# Reshaping a nanobody against fibrinogen silencer binding protein

Our target is fibrinogen silencer binding protein from Cyprinidae.

Target sequence: MVGKARSSNFTLSEKLDLLRLVQPHIRILEEHTNKHAVIVDKNRCWDSIAERYNSFGGERPPRTAQGLRTLYKRLKESAKQEVLQRSHAQPEYRGSISEPTKRIMEMIPQLFHVGDKEPNPIRVQQF

Starting nanobody, numbered sequentially along the chain, as is the target: EVQLVESGGGLVQAGGSLRLSCVASGIIISGRILAWYRQPPGNERDWVATIHGDKTRAADSVKGRFTVSRDNAKNTLYLQMNSLEPEDTATYYCWDPKTDIWGQGTLVTVSS

A model of the two together, with the target as the first chain:
């Protein structure tokens, strides 16, 4: 506990604000190499994102850079699961895709590809 | 090394006022984002208020009663608490989100 903010649950607004702040940095944040310079650049980027996130918004608690980075990882995993589950659902049970997942699909379409450039247009265009 | 040290807690009657101080060392508080939290007995820490530059924000439960300010020359963050209620009883902490450093806390007890 010591050193960590208690408000671990993020609202929809907080999630969407984070994704908006992440968007300009997608190239570095989704860089796959493990070079030291890339790791340093990612860390600097998350510090900048946290500063902007904490300087904006209404009645919400501030967050650490690590907390926001963890939320971003969770949002990506949830987006992959939501899209996968929807692709297996019967057509009559295919509900709308959540707003954070729609945003992630727009920002990182390659997250949903199976190693090739064969995107699933139904996933992207069925918002 | 970054340190935050709270002081000013104590026993106060309902309806009273109290000012908490958080003295910072190892960082410069001018322009920085800093927050106050509180932990009521037996409960989790709750956000109270945040300051960034000249802008402040506060939780609904304390809005209008608590005011955050800073003295850049003393490198000190303040929490002015007015119209205190027994529900405000808690240990109050200041927190620096950039370094994730918390103070040790100062106890505020509001009696009916």

Nothing here has been measured at the bench: every structure and every effect on binding is a model's prediction.

## Design 1: R57->L and D100->E

With R57->L and D100->E in the binder, the complex is likely looser than with our starting sequence, the current lead. In that lead, R57 of CDR2 hydrogen-bonds to the backbone of target S55 and rests against target G58, while D100 of CDR3 meets target T64. Leucine's side chain cannot make a hydrogen bond, but the variant has no reliable pose, and we cannot separate the two replacements here.

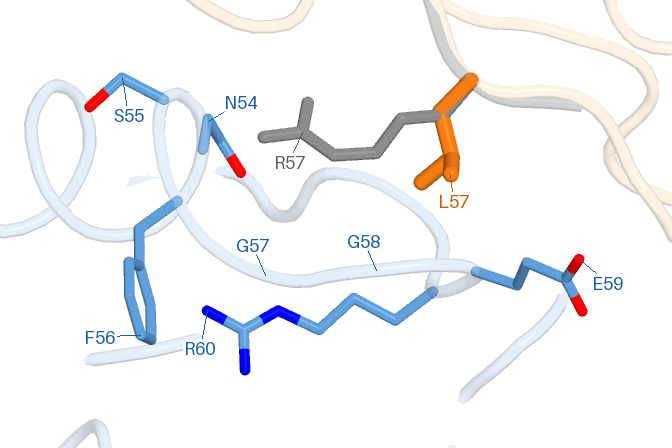
R57->L laid onto the earlier pose near target S55 and G58, with the old side chain gray, the new one orange and target residues blue. In every panel, a dashed line is a polar contact in that particular model; the text counts only contacts that most of the models share.

## Design 2: D100->E

On its own, D100->E is predicted to leave binding about as it is. The longer acid still meets target T64, although binder R57 loses touch with target G58, and binder W102 with target K4. That casts suspicion on the leucine in our first design. We keep aspartate.

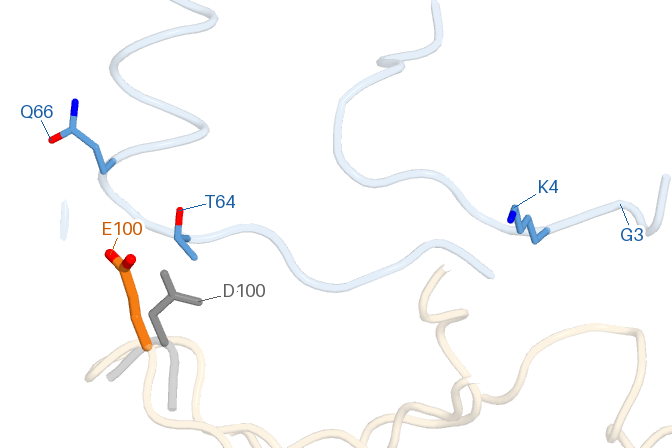
D100->E with target K4, T64 and Q66.

## Design 3: D100->G

The D100->G variant is one to drop, as it is expected to bind worse than the current lead. Glycine removes the acidic side chain beside target T64 and makes CDR3 more flexible. Either could matter, and the model cannot place this binder with any certainty.

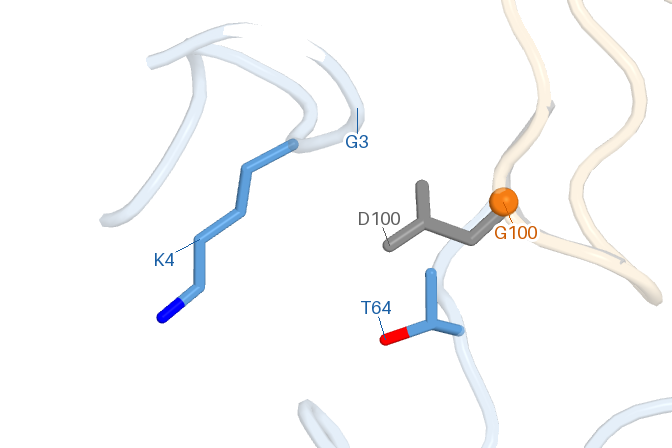
D100->G laid onto the earlier pose, with target G3, K4 and T64.

## Design 4: H52->N and R57->K

Together, H52->N and R57->K likely disfavor complex formation. Both lie in CDR2, where H52 leans on target S55 and R57 bonds to that residue's backbone. Lysine keeps the charge but lacks arginine's flat, hydrogen-bonding end, and asparagine is smaller than histidine. No dependable pose emerges, and we cannot assign the loss to either one.

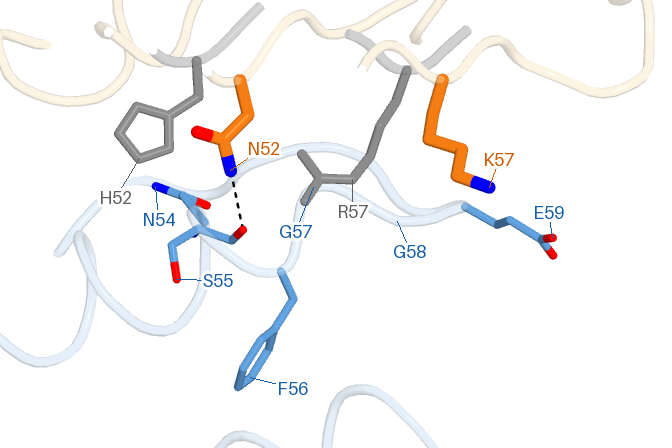
H52->N and R57->K beside the target stretch from N54 to E59.

## Design 5: A35->G

The interaction made by the A35->G variant is predicted to lose strength against the current lead. A35, in CDR1, only grazes target P62, yet without its methyl group the binding mode becomes uncertain. So faint a contact hardly explains this; perhaps alanine helps hold the binder's own shape.

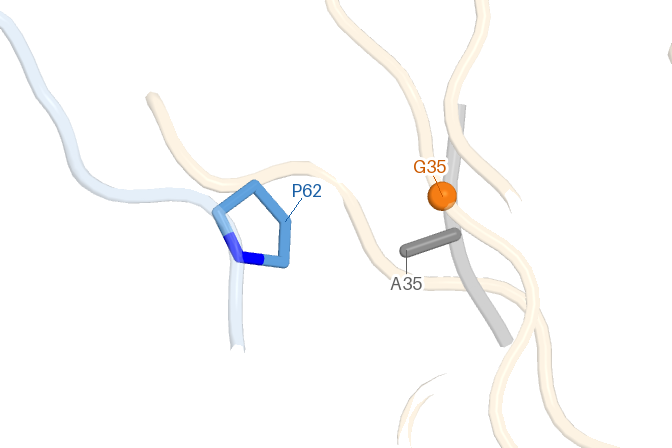
A35->G with target P62.

## Design 6: R57->H

The R57->H variant is a stronger predicted binder than the current lead, and takes its place. Where arginine bonded to the backbone of target S55, histidine bonds to the backbone of target G58 and still lies against that residue. Glycine leaves its backbone exposed, so a compact, flat ring may settle there more readily than a long, flexible chain.

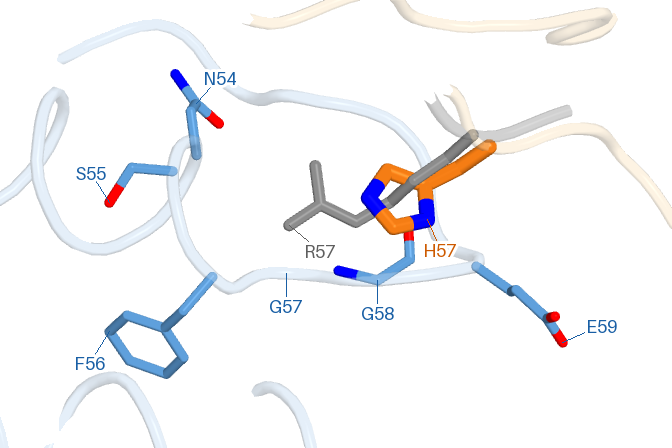
R57->H with target S55, G57, G58 and E59.

## Design 7: H57->L and P97->S

The complex with the binder bearing H57->L and P97->S is likely far looser than with the current lead. We give up both the histidine that bonds to target G58 and the CDR3 proline that sits against target P62. Serine also frees a backbone that proline held rigid. The pose is unresolved, and either replacement could be responsible.

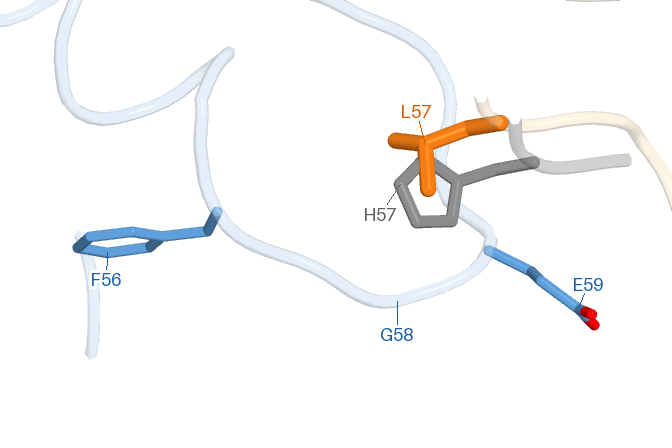
H57->L with target F56, G58 and E59.

## Design 8: D100->H

D100->H is computed to weaken binding. The acid beside target T64 becomes a largely neutral ring, and the model finds no convincing arrangement. Glutamate is tolerated here while glycine and histidine are not, so negative charge may matter. The target's basic K4 and R6 are nearby, though we see no salt bridge from D100.

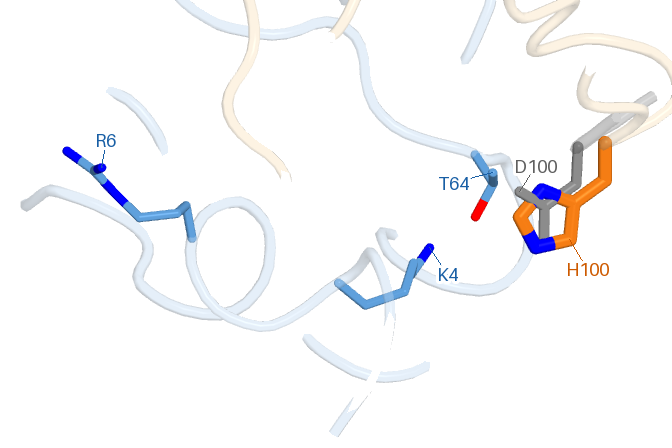
D100->H with target K4, R6 and T64.

## Design 9: P97->N

The P97->N variant is a keeper, expected to bind better, and becomes the current lead. Proline simply rested against target P62; asparagine hydrogen-bonds to the backbone of target R63. Meanwhile, binder I33 and T50 pick up contact with target P62, and binder H57 with target G57. The amide plausibly anchors CDR3 to the target's loop while other residues cover the target's proline.

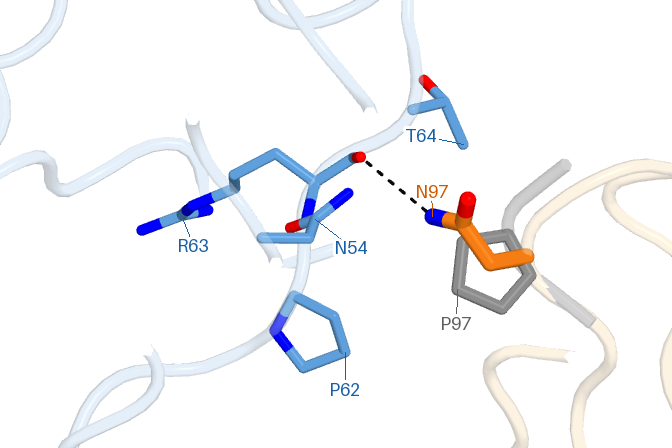
P97->N with target N54, P62, R63 and T64.

## Design 10: N97->A

N97->A likely disfavors complex formation by a wide margin. Alanine's methyl group cannot reproduce the hydrogen bond to the backbone of target R63, and the variant has no trustworthy pose. This supports the idea that the amide is an anchor.

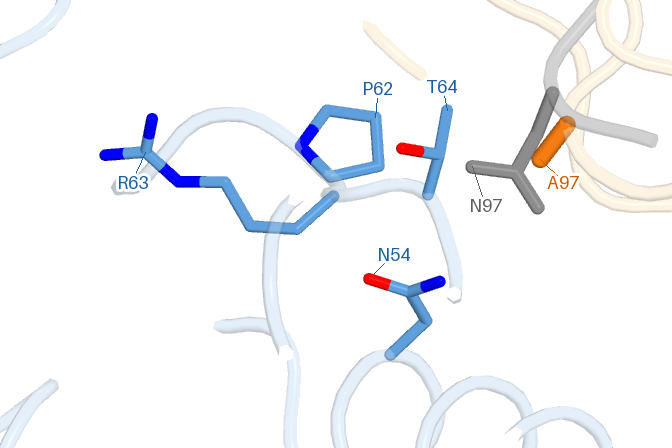
N97->A with target P62, R63 and T64.

## Design 11: N97->S

The modelled interaction of the N97->S variant loses a great deal of strength against the current lead. Serine only brushes target N54 and T64, the bond to target R63 is gone, and binder I33 slips away from target P62. Being polar is apparently not enough: the hydroxyl may be too short to reach that backbone.

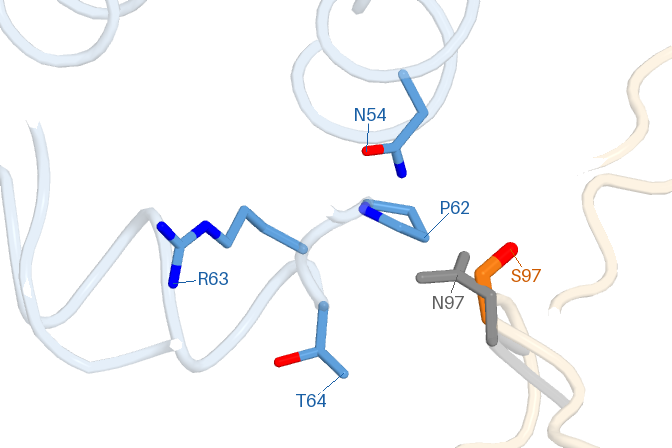
N97->S with target N54, P62, R63 and T64.

## Design 12: N97->L

The N97->L variant is a weaker predicted binder than the current lead. Leucine, close to asparagine in size, fits against target P62 and R63 but offers no hydrogen bond, and binder D100 loses its contact with target T64. Filling the space seems to compensate only in part, so asparagine stays.

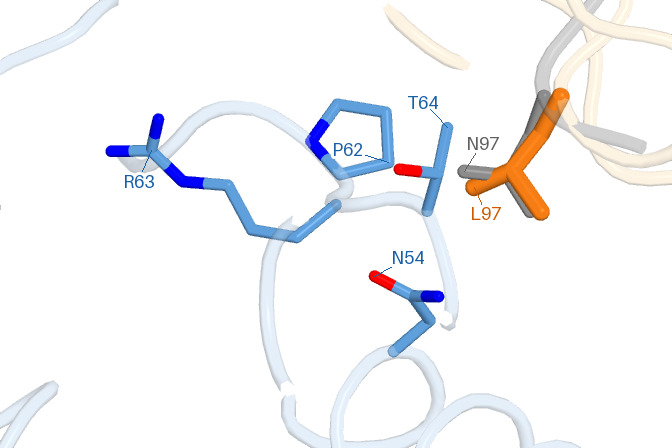
N97->L with target P62, R63 and T64.

## Design 13: A35->I and W95->Q

With A35->I and W95->Q, the complex is likely much looser than with the current lead. W95, in CDR3, spreads its ring across target P62 and T64, a surface glutamine cannot match. Isoleucine adds branched bulk where alanine just reached target P62. Lost packing and crowding are both plausible, but we have neither a credible pose nor separate tests.

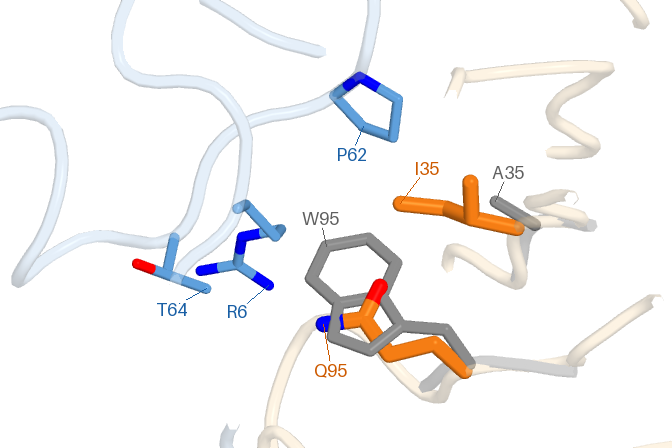
A35->I and W95->Q laid onto the earlier pose, with target R6, P62 and T64.

## Design 14: I33->L and H52->N

I33->L with H52->N is predicted to strengthen binding greatly, and we carry both into the current lead. In CDR1, leucine keeps isoleucine's contacts with target N54 and P62. In CDR2, asparagine only skims target N54 and S55, where histidine leaned on S55. Binder T50 also lets go of target P62.

These contacts do not explain the gain, and neither replacement earns the credit alone. Notice that H52->N also appears in design 4, with a different partner and background and the opposite outcome.

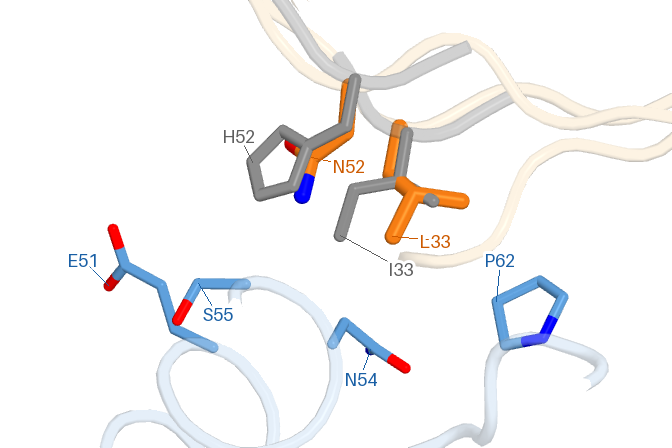
I33->L and H52->N with target E51, N54, S55 and P62.

## Design 15: H57->Y

The H57->Y variant brings no real predicted gain or loss. Tyrosine lies against target G58, giving up histidine's backbone hydrogen bond and its contact with target G57. That bond therefore looks dispensable, at least when a larger ring takes over; what the two residues share is a flat aromatic face. We keep histidine.

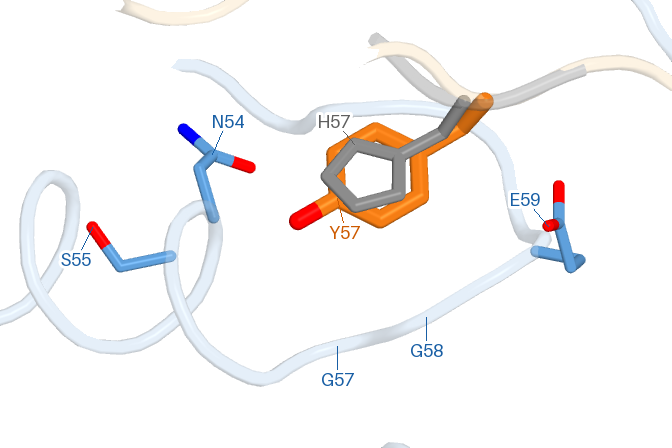
H57->Y with target G57, G58 and E59.

## Design 16: A58->R

A58->R likely leaves complex formation unaffected. At this CDR2 position, arginine makes only glancing contact with target E59, just as alanine did, and forms no salt bridge. The close approach of like charges between binder D60 and target E59 disappears, with no evident benefit. Alanine stays.

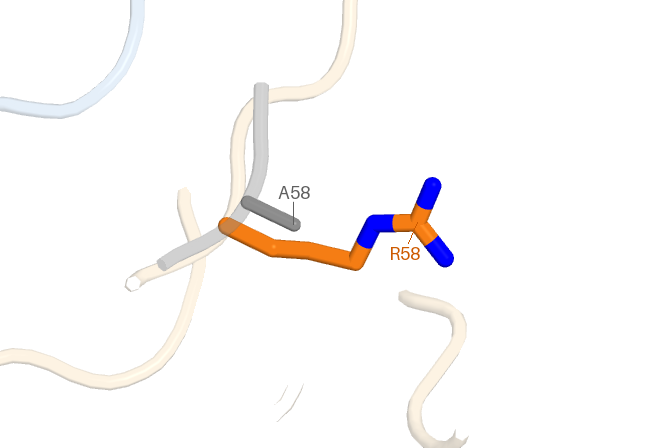
A58->R, with no target residue close enough to be drawn.

## Design 17: A35->S and D100->S

The variant with A35->S and D100->S is expected to lose much of its strength against the current lead. A hydroxyl now replaces a methyl hydrogen near target P62, and the acid beside target T64 is gone. The model settles on no clear pose. Both positions have been sensitive on their own, so both may contribute.

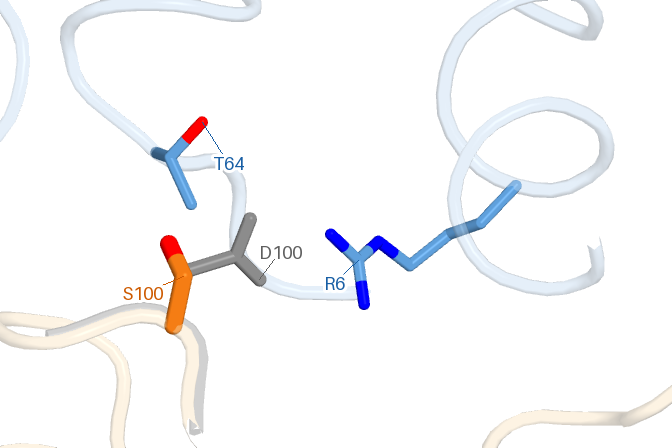
D100->S laid onto the earlier pose, with target R6 and T64.

## Design 18: N97->A

The N97->A variant, now in the background containing L33 and N52, is a weaker predicted binder than the current lead. This time we can see a pose: alanine scarcely reaches target T64, the bond to target R63 is missing, and binder D100 comes away from target T64. The penalty is milder than in design 10, perhaps because the rest of the interface holds better.

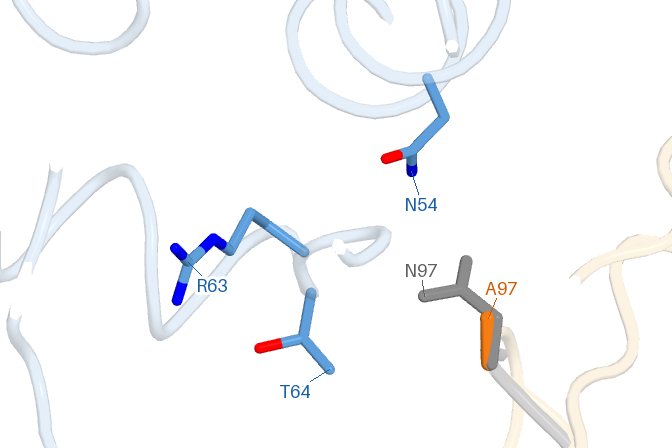
N97->A with target N54, R63 and T64.

## Design 19: D100->T

The complex with the binder bearing D100->T is likely far looser than with the current lead. Threonine keeps only a faint contact with target T64. Elsewhere, binder E44 meets target R6, binder D46 forms a salt bridge with it, and binder T50 returns to target P62. These additions do not rescue the design, which again suggests that the acid at position 100 matters.

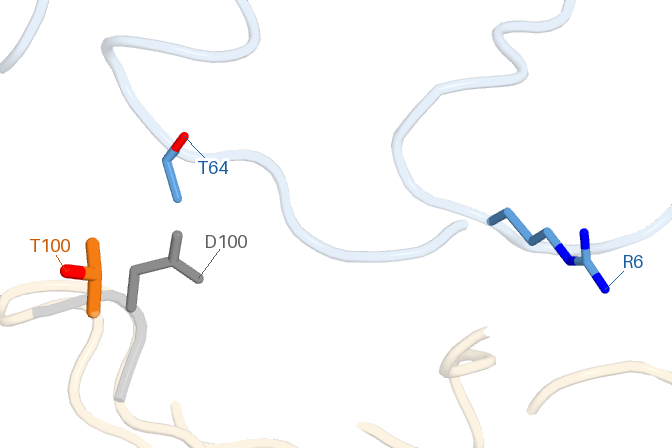
D100->T with target R6 and T64.

## What this target wants from a binder

Our best design carries I33->L, H52->N, R57->H and P97->N. It is predicted to bind far better than the starting nanobody, and its interface is modelled with confidence.

Final sequence: EVQLVESGGGLVQAGGSLRLSCVASGIIISGRLLAWYRQPPGNERDWVATINGDKTHAADSVKGRFTVSRDNAKNTLYLQMNSLEPEDTATYYCWDNKTDIWGQGTLVTVSS

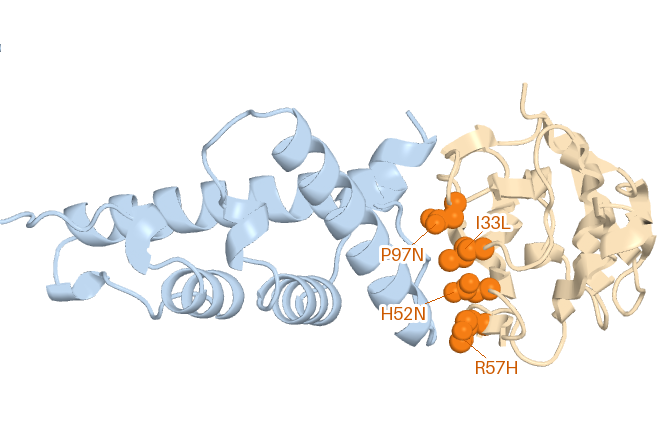
The final complex, with the target pale blue, the binder pale orange and side chains that differ from the start as orange spheres.

The predictions favor a binder that grips the target's loop from G57 to T64, along with the helical N54 just before it. Framework W47 lies along target E59 to P62, W95 covers target P62 and T64, and L33 spans target N54 and P62. Also in the framework, K63 forms a salt bridge with target E59, and R45 touches target V2. Of these binder residues, W47, K63 and R45 are never varied, so we infer their importance from the structure alone.

The clearest predicted preference is for asparagine at binder position 97, with the reach and polarity to bond to the backbone of target R63. At binder position 57, the predictions favor a flat ring against target G58, either histidine or tyrosine. At position 100, they favor an acid beside target T64. L33 and N52 are supported as a pair, and position 35 fares best as alanine.

What do the predictions steer us away from? Alanine, serine or leucine at position 97, glycine at 35, and any of the uncharged residues tried at 100. Leucine at 57 and the loss of W95 are also suspect, though each appears only alongside another replacement. And extra contacts elsewhere, even a salt bridge, need not make up for a weakened hold on this loop.